The target was the bacterial nucleoside diphosphate kinase regulator.

Target sequence: MKKDIDAKKIYITEDDMNRLEEVLAIAARNAKRDFKHLEGLTKELMKAEIVDSTEIPSNVITMNSRVLLNDLEQNVTKEYVVAYPGDANIEQNRVSVLSPLGTAMIGCRVGHILKVKTPTGERRLKVQKILYQPEKAGDYHL

Starting minibinder sequence: MEEELSEEEIEELVEEFSEILQKRSEPMSVIRAIAERLAEYGLSDEEIVSKGLEIIKKMYAGDPAFMKLESFVREALKSFAEEARRRRRR

Predicted complex (target, then binder):
């Protein structure tokens, strides 16, 4: 059985994929100078396995999931929500799916180590726990 | 100036850009390169979008994730075609 250790195989619900495609299409229509911020999410979505919202494993980060991440460099654990761009709010740790962190989080499973580039270097964040997944809670309309 | 691509030229472009993508090129950079190449053939913006989408569909044949992203790819091609046209006016 192949172990997925070299490529992050991500799982995206069909509903999330449809809305994320709309986000990308709108951003592409409005982008004048910088398509670079869309490259990361586009690359991840093109590799995604699409799963029905009722069948998505509960250990997968979906849109609007609340997730506990452990920063392996600082030994600090923080709670984040993966949000659509219009709902992002840094003060509430609601990170845009278009941000480097949000793009690294979406579709990943508990136990994965996310690698996020920052101006000061690469951060490694372990997905420690999903505190809220809309699909597991039956919240399919978020 | 030639405004029409033969089927053979399209297949050559599919092969060329499929190899570039397989070498882990970024998808947006590949889409941009396709639009720029089609602009060099003298195609209109509308033709760049339609022919560009045809080429990309062949590159991703059978990939269900791409089919979900088609509308986004079309918008990207529109943007890149306009960008390429503006460069040619210089």
């Amino acid at each position: 059985m192949k172990k997925d250790i070299d490529a992050k195989k991500i799982y995206i619900t069909e509903d999330d994929m449809n809305r994320l495609e709309e986000v990308l299409a709108i951003a592409a229509r409005n982008a004048k100078r910088d398509f670079k911020h869309l490259e990361g999410l586009t690359k991840e979505l093109m590799k995604a396995e699409i799963v029905d919202s009722t069948e998505i494993p509960s250990n997968v980060i979906t849109m609007n999931s609340r997730v506990l991440l452990n920063d392996l460099e600082q030994n600090v654990t923080k709670e984040y929500v993966v949000a659509y761009p219009g709902d992002a709010n840094i003060e509430q740790n609601r990170v845009s799916v278009l941000s480097p962190l949000g793009t690294a989080m979406i579709g990943c499973r508990v136990g994965h180590i996310l690698k996020v580039k920052t101006p000061t270097g690469e951060r490694r964040l372990k997905v420690q726990k999903i505190l809220y997944q809309p699909e597991k809670a039956g919240d399919y309309h978020l | 100036m030639e405004e029409e691509l033969s089927e053979e030229e399209i297949e050559e472009l599919v092969e060329e850009f499929s190899e570039i993508l397989q070498k882990r090129s970024e998808p947006m950079s590949v889409i941009r390169a396709i639009a720029e190449r089609l602009a060099e053939y003298g195609l209109s913006d509308e033709e760049i979008v339609s022919k560009g989408l045809e080429i990309i569909k062949k590159m991703y044949a059978g990939d269900p994730a791409f089919m979900k992203l088609e509308s986004f790819v079309r918008e990207a091609l529109k943007s890149f075609a306009e960008e390429a046209r503006r460069r040619r006016r210089r």

All structures and binding outcomes described here were predicted by computation, and none was measured.

## Variant 1: A76G

The edit A76G removed the methyl group of Ala76, which lay in the binder's fourth helix and had no consistent contact with the target. The variant ranked worse than the starting design and could not be placed reliably on the target. Glycine makes a backbone more flexible, so the edit may have destabilized the helix.

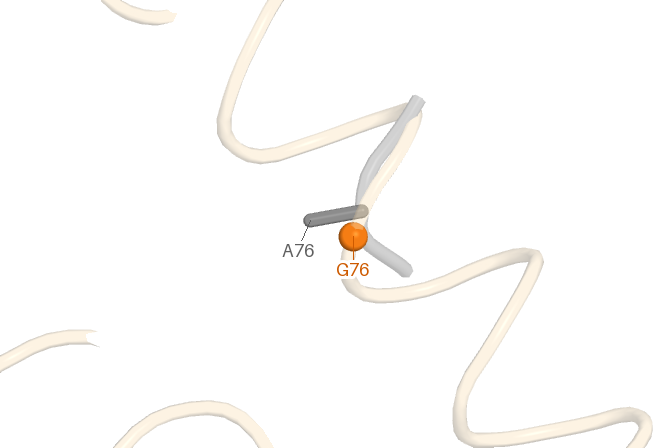
Close-up of A76G, with the old side chain gray and the new one orange; target residues, blue in close-ups, are too distant to appear here. Here and below, any dashes link polar atoms that lie close in one sampled model; the discussion ignores those that don't recur across predictions.

## Variant 2: E26Y

Glu26, in the loop before the binder's second helix, formed a salt bridge with target Lys43 and lay against the like-charged target Glu39. With E26Y, the modelled interaction got weaker. No dependable binding geometry emerged, but the result suggested that the glutamate was useful despite its acidic neighbor.

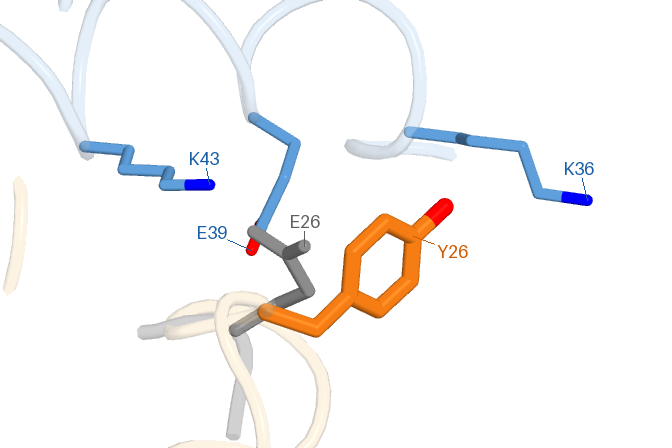
E26Y is shown with target Lys36, Glu39 and Lys43.

## Variant 3: E26R/P27I

E26R/P27I reversed the charge of the same glutamate and replaced binder Pro27, which rested on target Thr42, Lys43 and Met46. This pair ranked far worse than the starting design, and its position on the target was uncertain. Arginine may have been repelled by target Lys43, or the second helix may have needed proline's rigidity at its start. The two effects could not be separated.

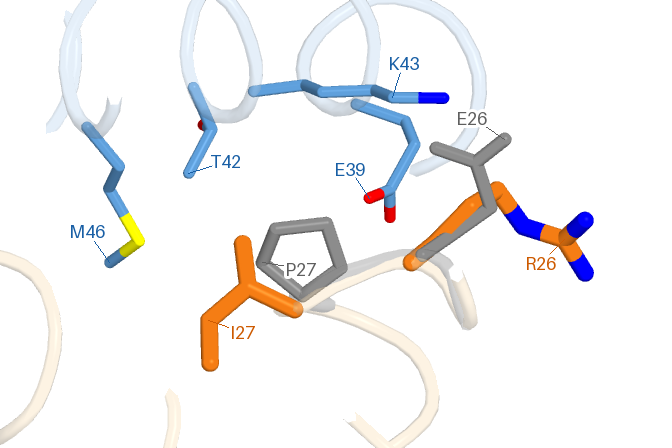
E26R/P27I is laid onto the earlier design's pose, beside target Glu39, Thr42, Lys43 and Met46.

## Variant 4: E26H

E26H put a polar, mostly neutral ring in place of the glutamate that paired with target Lys43. The variant ranked worse, leaving the starting design as the best so far. Its contacts could not be assigned reliably, but polarity alone apparently did not substitute for the carboxylate.

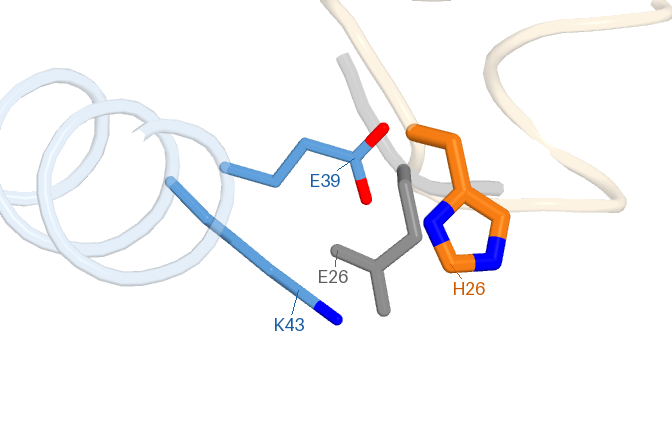
E26H appears beside target Glu39 and Lys43.

## Variant 5: D63Y

Asp63, in the loop between the binder's third and fourth helices, only grazed target Met46. D63Y made the modelled interaction much stronger and was carried forward.

Tyr63 lay against target Lys47, probably because a broad ring suits the hydrocarbon stem of lysine better than a short carboxylate does. Elsewhere, binder Ser29 gained a backbone hydrogen bond to target Glu39, while binder Pro27 and Ala65 eased away from target Met46.

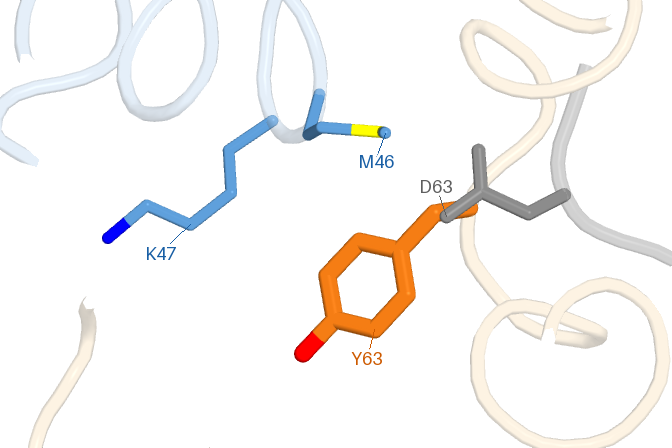
D63Y is shown with target Met46 and Lys47.

## Variant 6: A65G

A65G trimmed Ala65, in the binder's fourth helix, which lightly brushed target Met17, Leu45, Met46, Ala48 and Ile50. Against the best design so far, it ranked far worse.

Gly65 stayed near the same residues. Binder Pro27 regained target Met46, but binder Lys68 lost its packing against target Glu14 and its hydrogen bond to target Asn18, and the new bond from binder Ser29 disappeared. Glycine probably loosened the helix and left a hydrophobic patch less well covered.

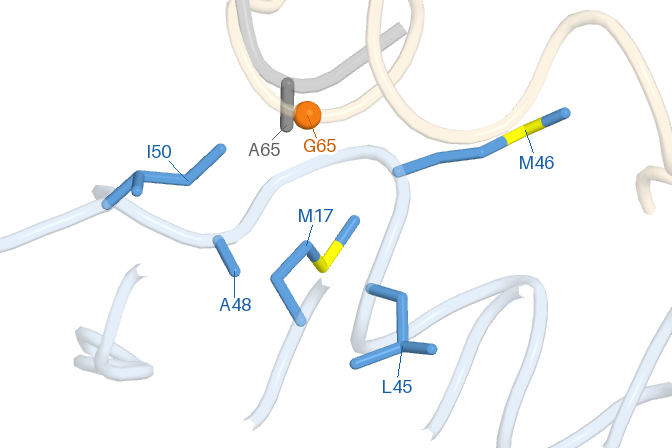
A65G is shown among target Met17, Leu45, Met46, Ala48 and Ile50.

## Variant 7: F72T

Phe72, also in the binder's fourth helix, nestled among target Glu21, Leu24, Ala25, Ala28 and Thr42. The modelled interaction got much weaker with F72T.

Thr72 kept a backbone hydrogen bond to target Glu21 and added hydrogen bonds to that residue and the backbone of target Ala25, but packed only against target Leu24. The new polar contacts apparently could not repay the loss of a large buried ring.

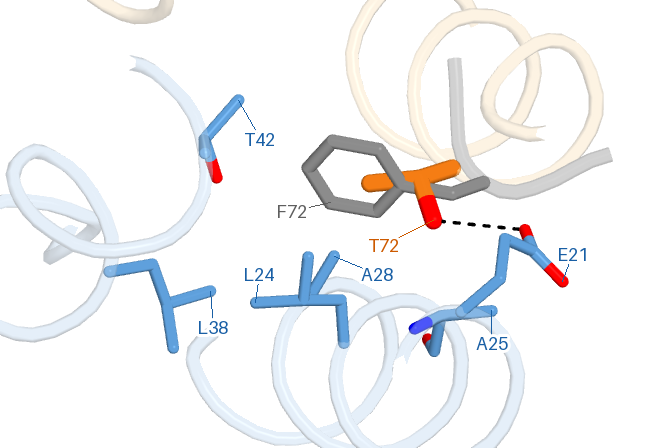
F72T is shown with target Glu21, Leu24, Ala25, Ala28, Leu38 and Thr42.

## Variant 8: K68R/S79L

K68R/S79L changed two residues of the binder's fourth helix. Lys68 formed a salt bridge with target Glu14, lay along Met17 and hydrogen-bonded to Asn18. Binder Ser79 bonded to the backbone of target Ala28 and touched Phe35. Together the edits ranked worse.

Arg68 kept similar contacts and reached target Ile50, whereas Leu79 traded the serine's contacts for packing against target Lys32. The lost hydrogen bond was a plausible cost, although neither edit was tested alone.

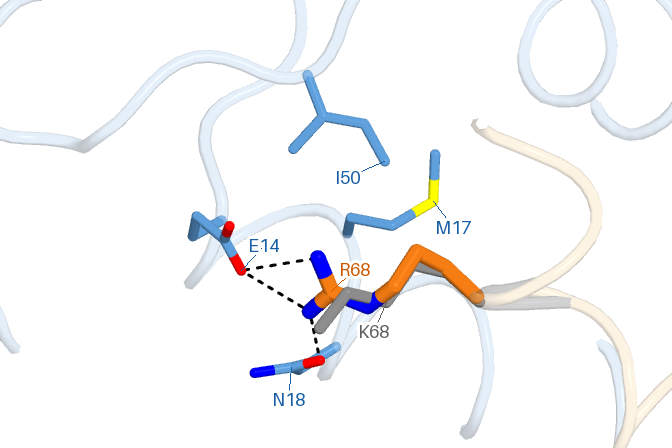
K68R is shown with target Glu14, Met17, Asn18 and Ile50.

## Variant 9: E26L

In the best design so far, binder Glu26 touched target Glu39 but no longer bridged to target Lys43. E26L ranked far worse, and no reliable bound arrangement was found. That salt bridge therefore seemed insufficient to explain the preference for glutamate. Its charge may have suited the nearby target lysines more diffusely, or supported the binder's own loop.

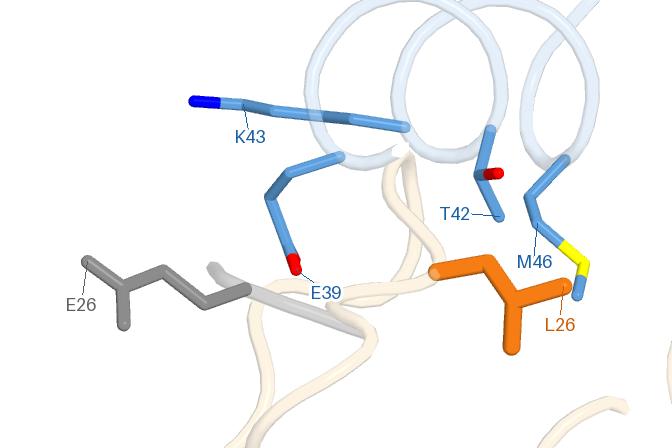
E26L is laid onto the earlier design's pose, beside target Glu39, Thr42, Lys43 and Met46.

## Variant 10: Y60F

Y60F removed the hydroxyl from Tyr60, which projected from the binder's third helix onto target Met46. The modelled interaction got weaker. Phe60 still touched that methionine, as binder Pro27 now did, and binder Ser71 gained a backbone hydrogen bond to target Glu21. These contacts did not explain the decline.

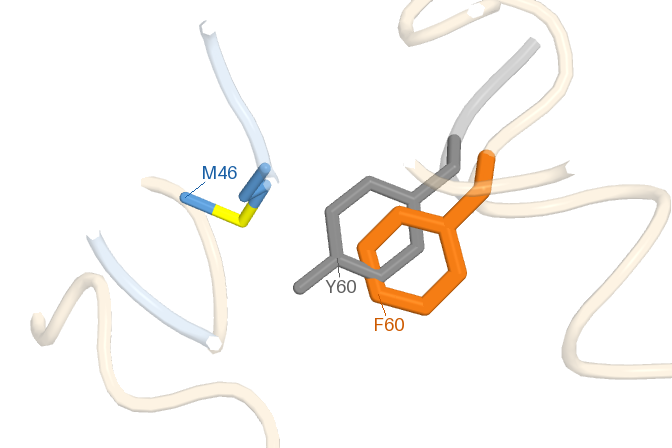
Y60F appears beside target Met46.

## Variant 11: Y60H

Y60H replaced the same tyrosine over target Met46 with a smaller, more polar ring. The result ranked far worse than the best design so far.

His60 made no lasting target contact. Some contacts formed elsewhere, but binder Met28 left target Thr42, and binder Ser29 and Lys68 lost hydrogen bonds. A six-membered aromatic ring probably suited the methionine better, with tyrosine the best of the three residues tried.

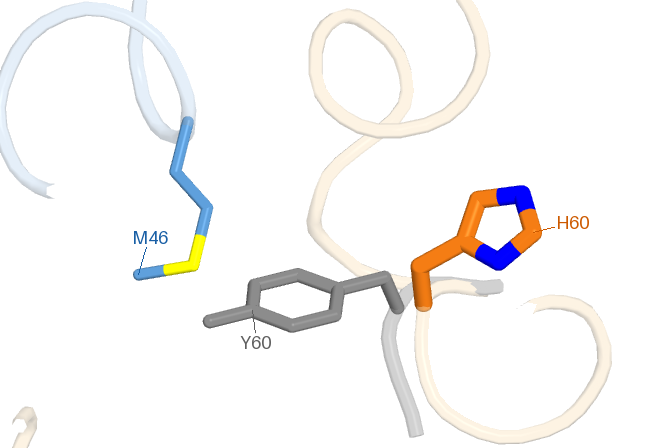
Y60H appears beside target Met46.

## Variant 12: S29G

Ser29, near the start of the binder's second helix, hydrogen-bonded through its backbone to target Glu39. S29G ranked better and joined D63Y in the best design so far.

Gly29 preserved that bond, which required no side chain, while binder Ser79 lost contact with target Phe35. The serine hydroxyl appeared dispensable, but the contacts offered no clear reason for the gain.

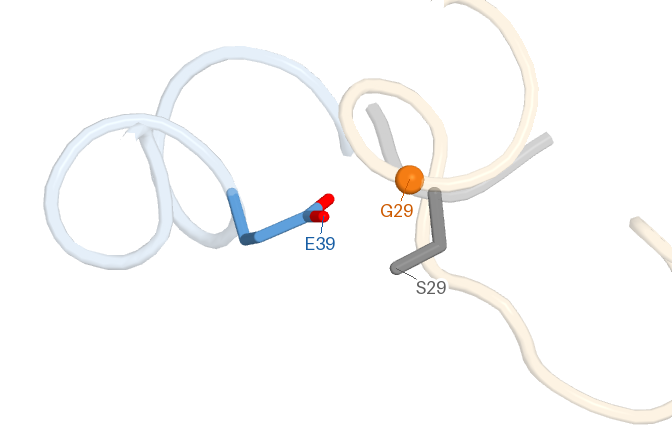
S29G is shown with target Glu39.

## Variant 13: F66Y/E83P

F66Y/E83P altered the binder's fourth helix, where Phe66 rested on target Met46 and Glu83 scarcely reached target Lys32. The modelled interaction got stronger, and both edits were kept.

Tyr66 retained the methionine contact and Pro83 settled against the lysine, while binder Met28 lost contact with target Thr42. The added packing or the new hydroxyl may have helped, but neither edit could be credited separately.

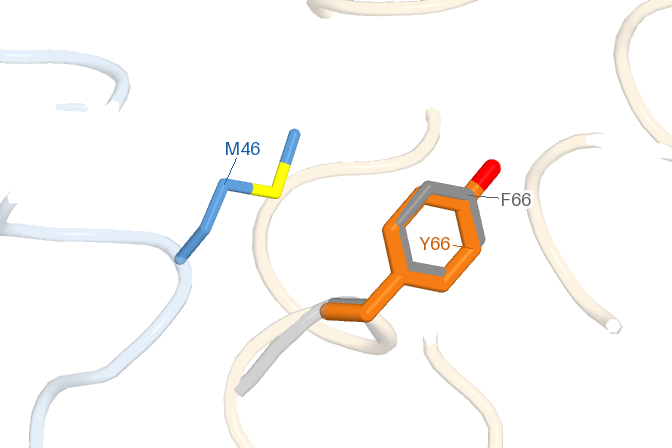
F66Y is shown with target Met46.

## Variant 14: S25G/G29S

S25G/G29S removed the side chain of binder Ser25, a loop residue that grazed target Lys43, and restored serine at Gly29, whose backbone bonded to target Glu39. The ranking was essentially unchanged, and neither edit was kept.

Ser29 added a side-chain hydrogen bond to target Glu39, and binder Glu26 gained a salt bridge with target Lys36. Such polar contacts may have gained little in competition with water, or the two edits may have offset each other.

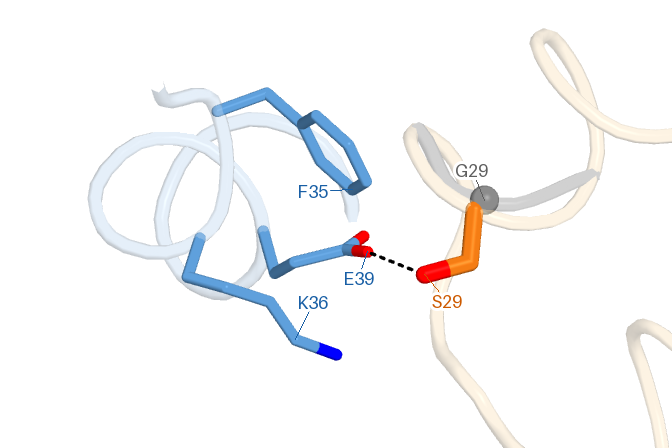
G29S is shown with target Phe35, Lys36 and Glu39.

## Variant 15: G29A

G29A added a methyl group to binder Gly29, beside its backbone bond to target Glu39. The variant ranked about level with the best design so far, so glycine stayed. Ala29 made the same bond, suggesting that this position contributed mainly through its backbone and did not need glycine's flexibility.

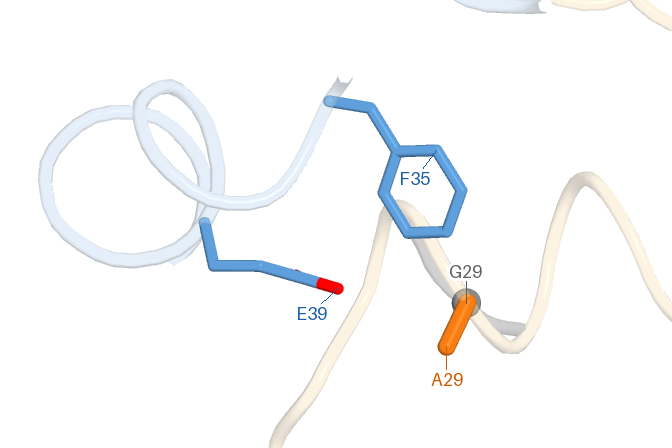
G29A appears beside target Phe35 and Glu39.

## Variant 16: Y63F

Y63F took the hydroxyl off binder Tyr63, which lay against target Lys47. The modelled interaction got weaker, and tyrosine was retained.

Phe63 kept the lysine contact and also reached target Met1, while binder Met28 regained target Thr42. The contacts did not account for the loss, though a hydroxyl may have better suited the polar surroundings of the lysine.

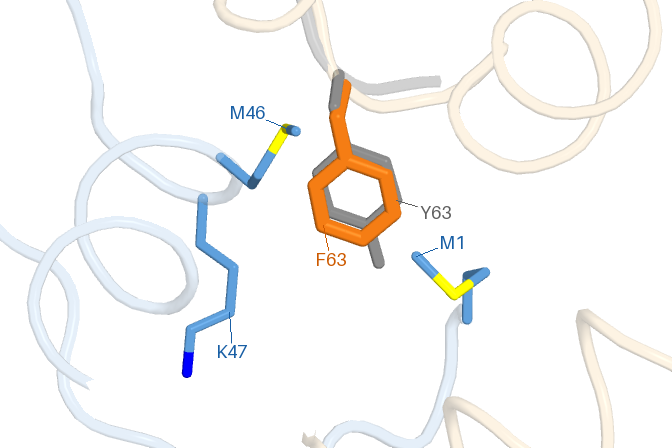
Y63F is shown with target Met1, Met46 and Lys47.

## The best design and what the predictions favored

Variant 13, carrying S29G/D63Y/F66Y/E83P, was the best overall. It ranked far better than the starting design, and its interface was predicted with confidence.

Final sequence: MEEELSEEEIEELVEEFSEILQKRSEPMGVIRAIAERLAEYGLSDEEIVSKGLEIIKKMYAGYPAYMKLESFVREALKSFAEPARRRRRR

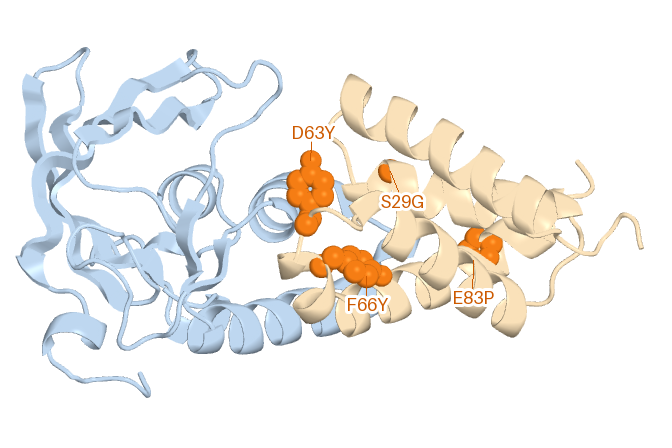
The final complex is shown with the target pale blue, the binder pale orange and the side chains that differ from the start as orange spheres.

The predictions favored a binder that covered the target's helical face with aromatic and other nonpolar side chains. Binder Phe72 supplied a large ring near target Leu24, Ala25 and Ala28, and binder Ala65 a methyl group beside target Ile50. Tyrosine was preferred to phenylalanine at binder positions 60 and 63, facing target Met46 and Lys47. Binder Pro27, Met28, Tyr66, Leu69, Phe80 and Pro83 extended the packing, although none was tested alone.

Around this surface, the favored design paired binder Lys68 with target Glu14 and binder Glu75 with target Arg29, while binder Ser79 hydrogen-bonded to the target backbone. The predictions also preferred glutamate at binder position 26, and glycine or alanine at position 29, where the backbone met target Glu39. They argued against glycine at positions 65 and 76 of the fourth helix, against smaller polar residues at 60 and 72, and against replacing Glu26 merely because a like charge lay nearby.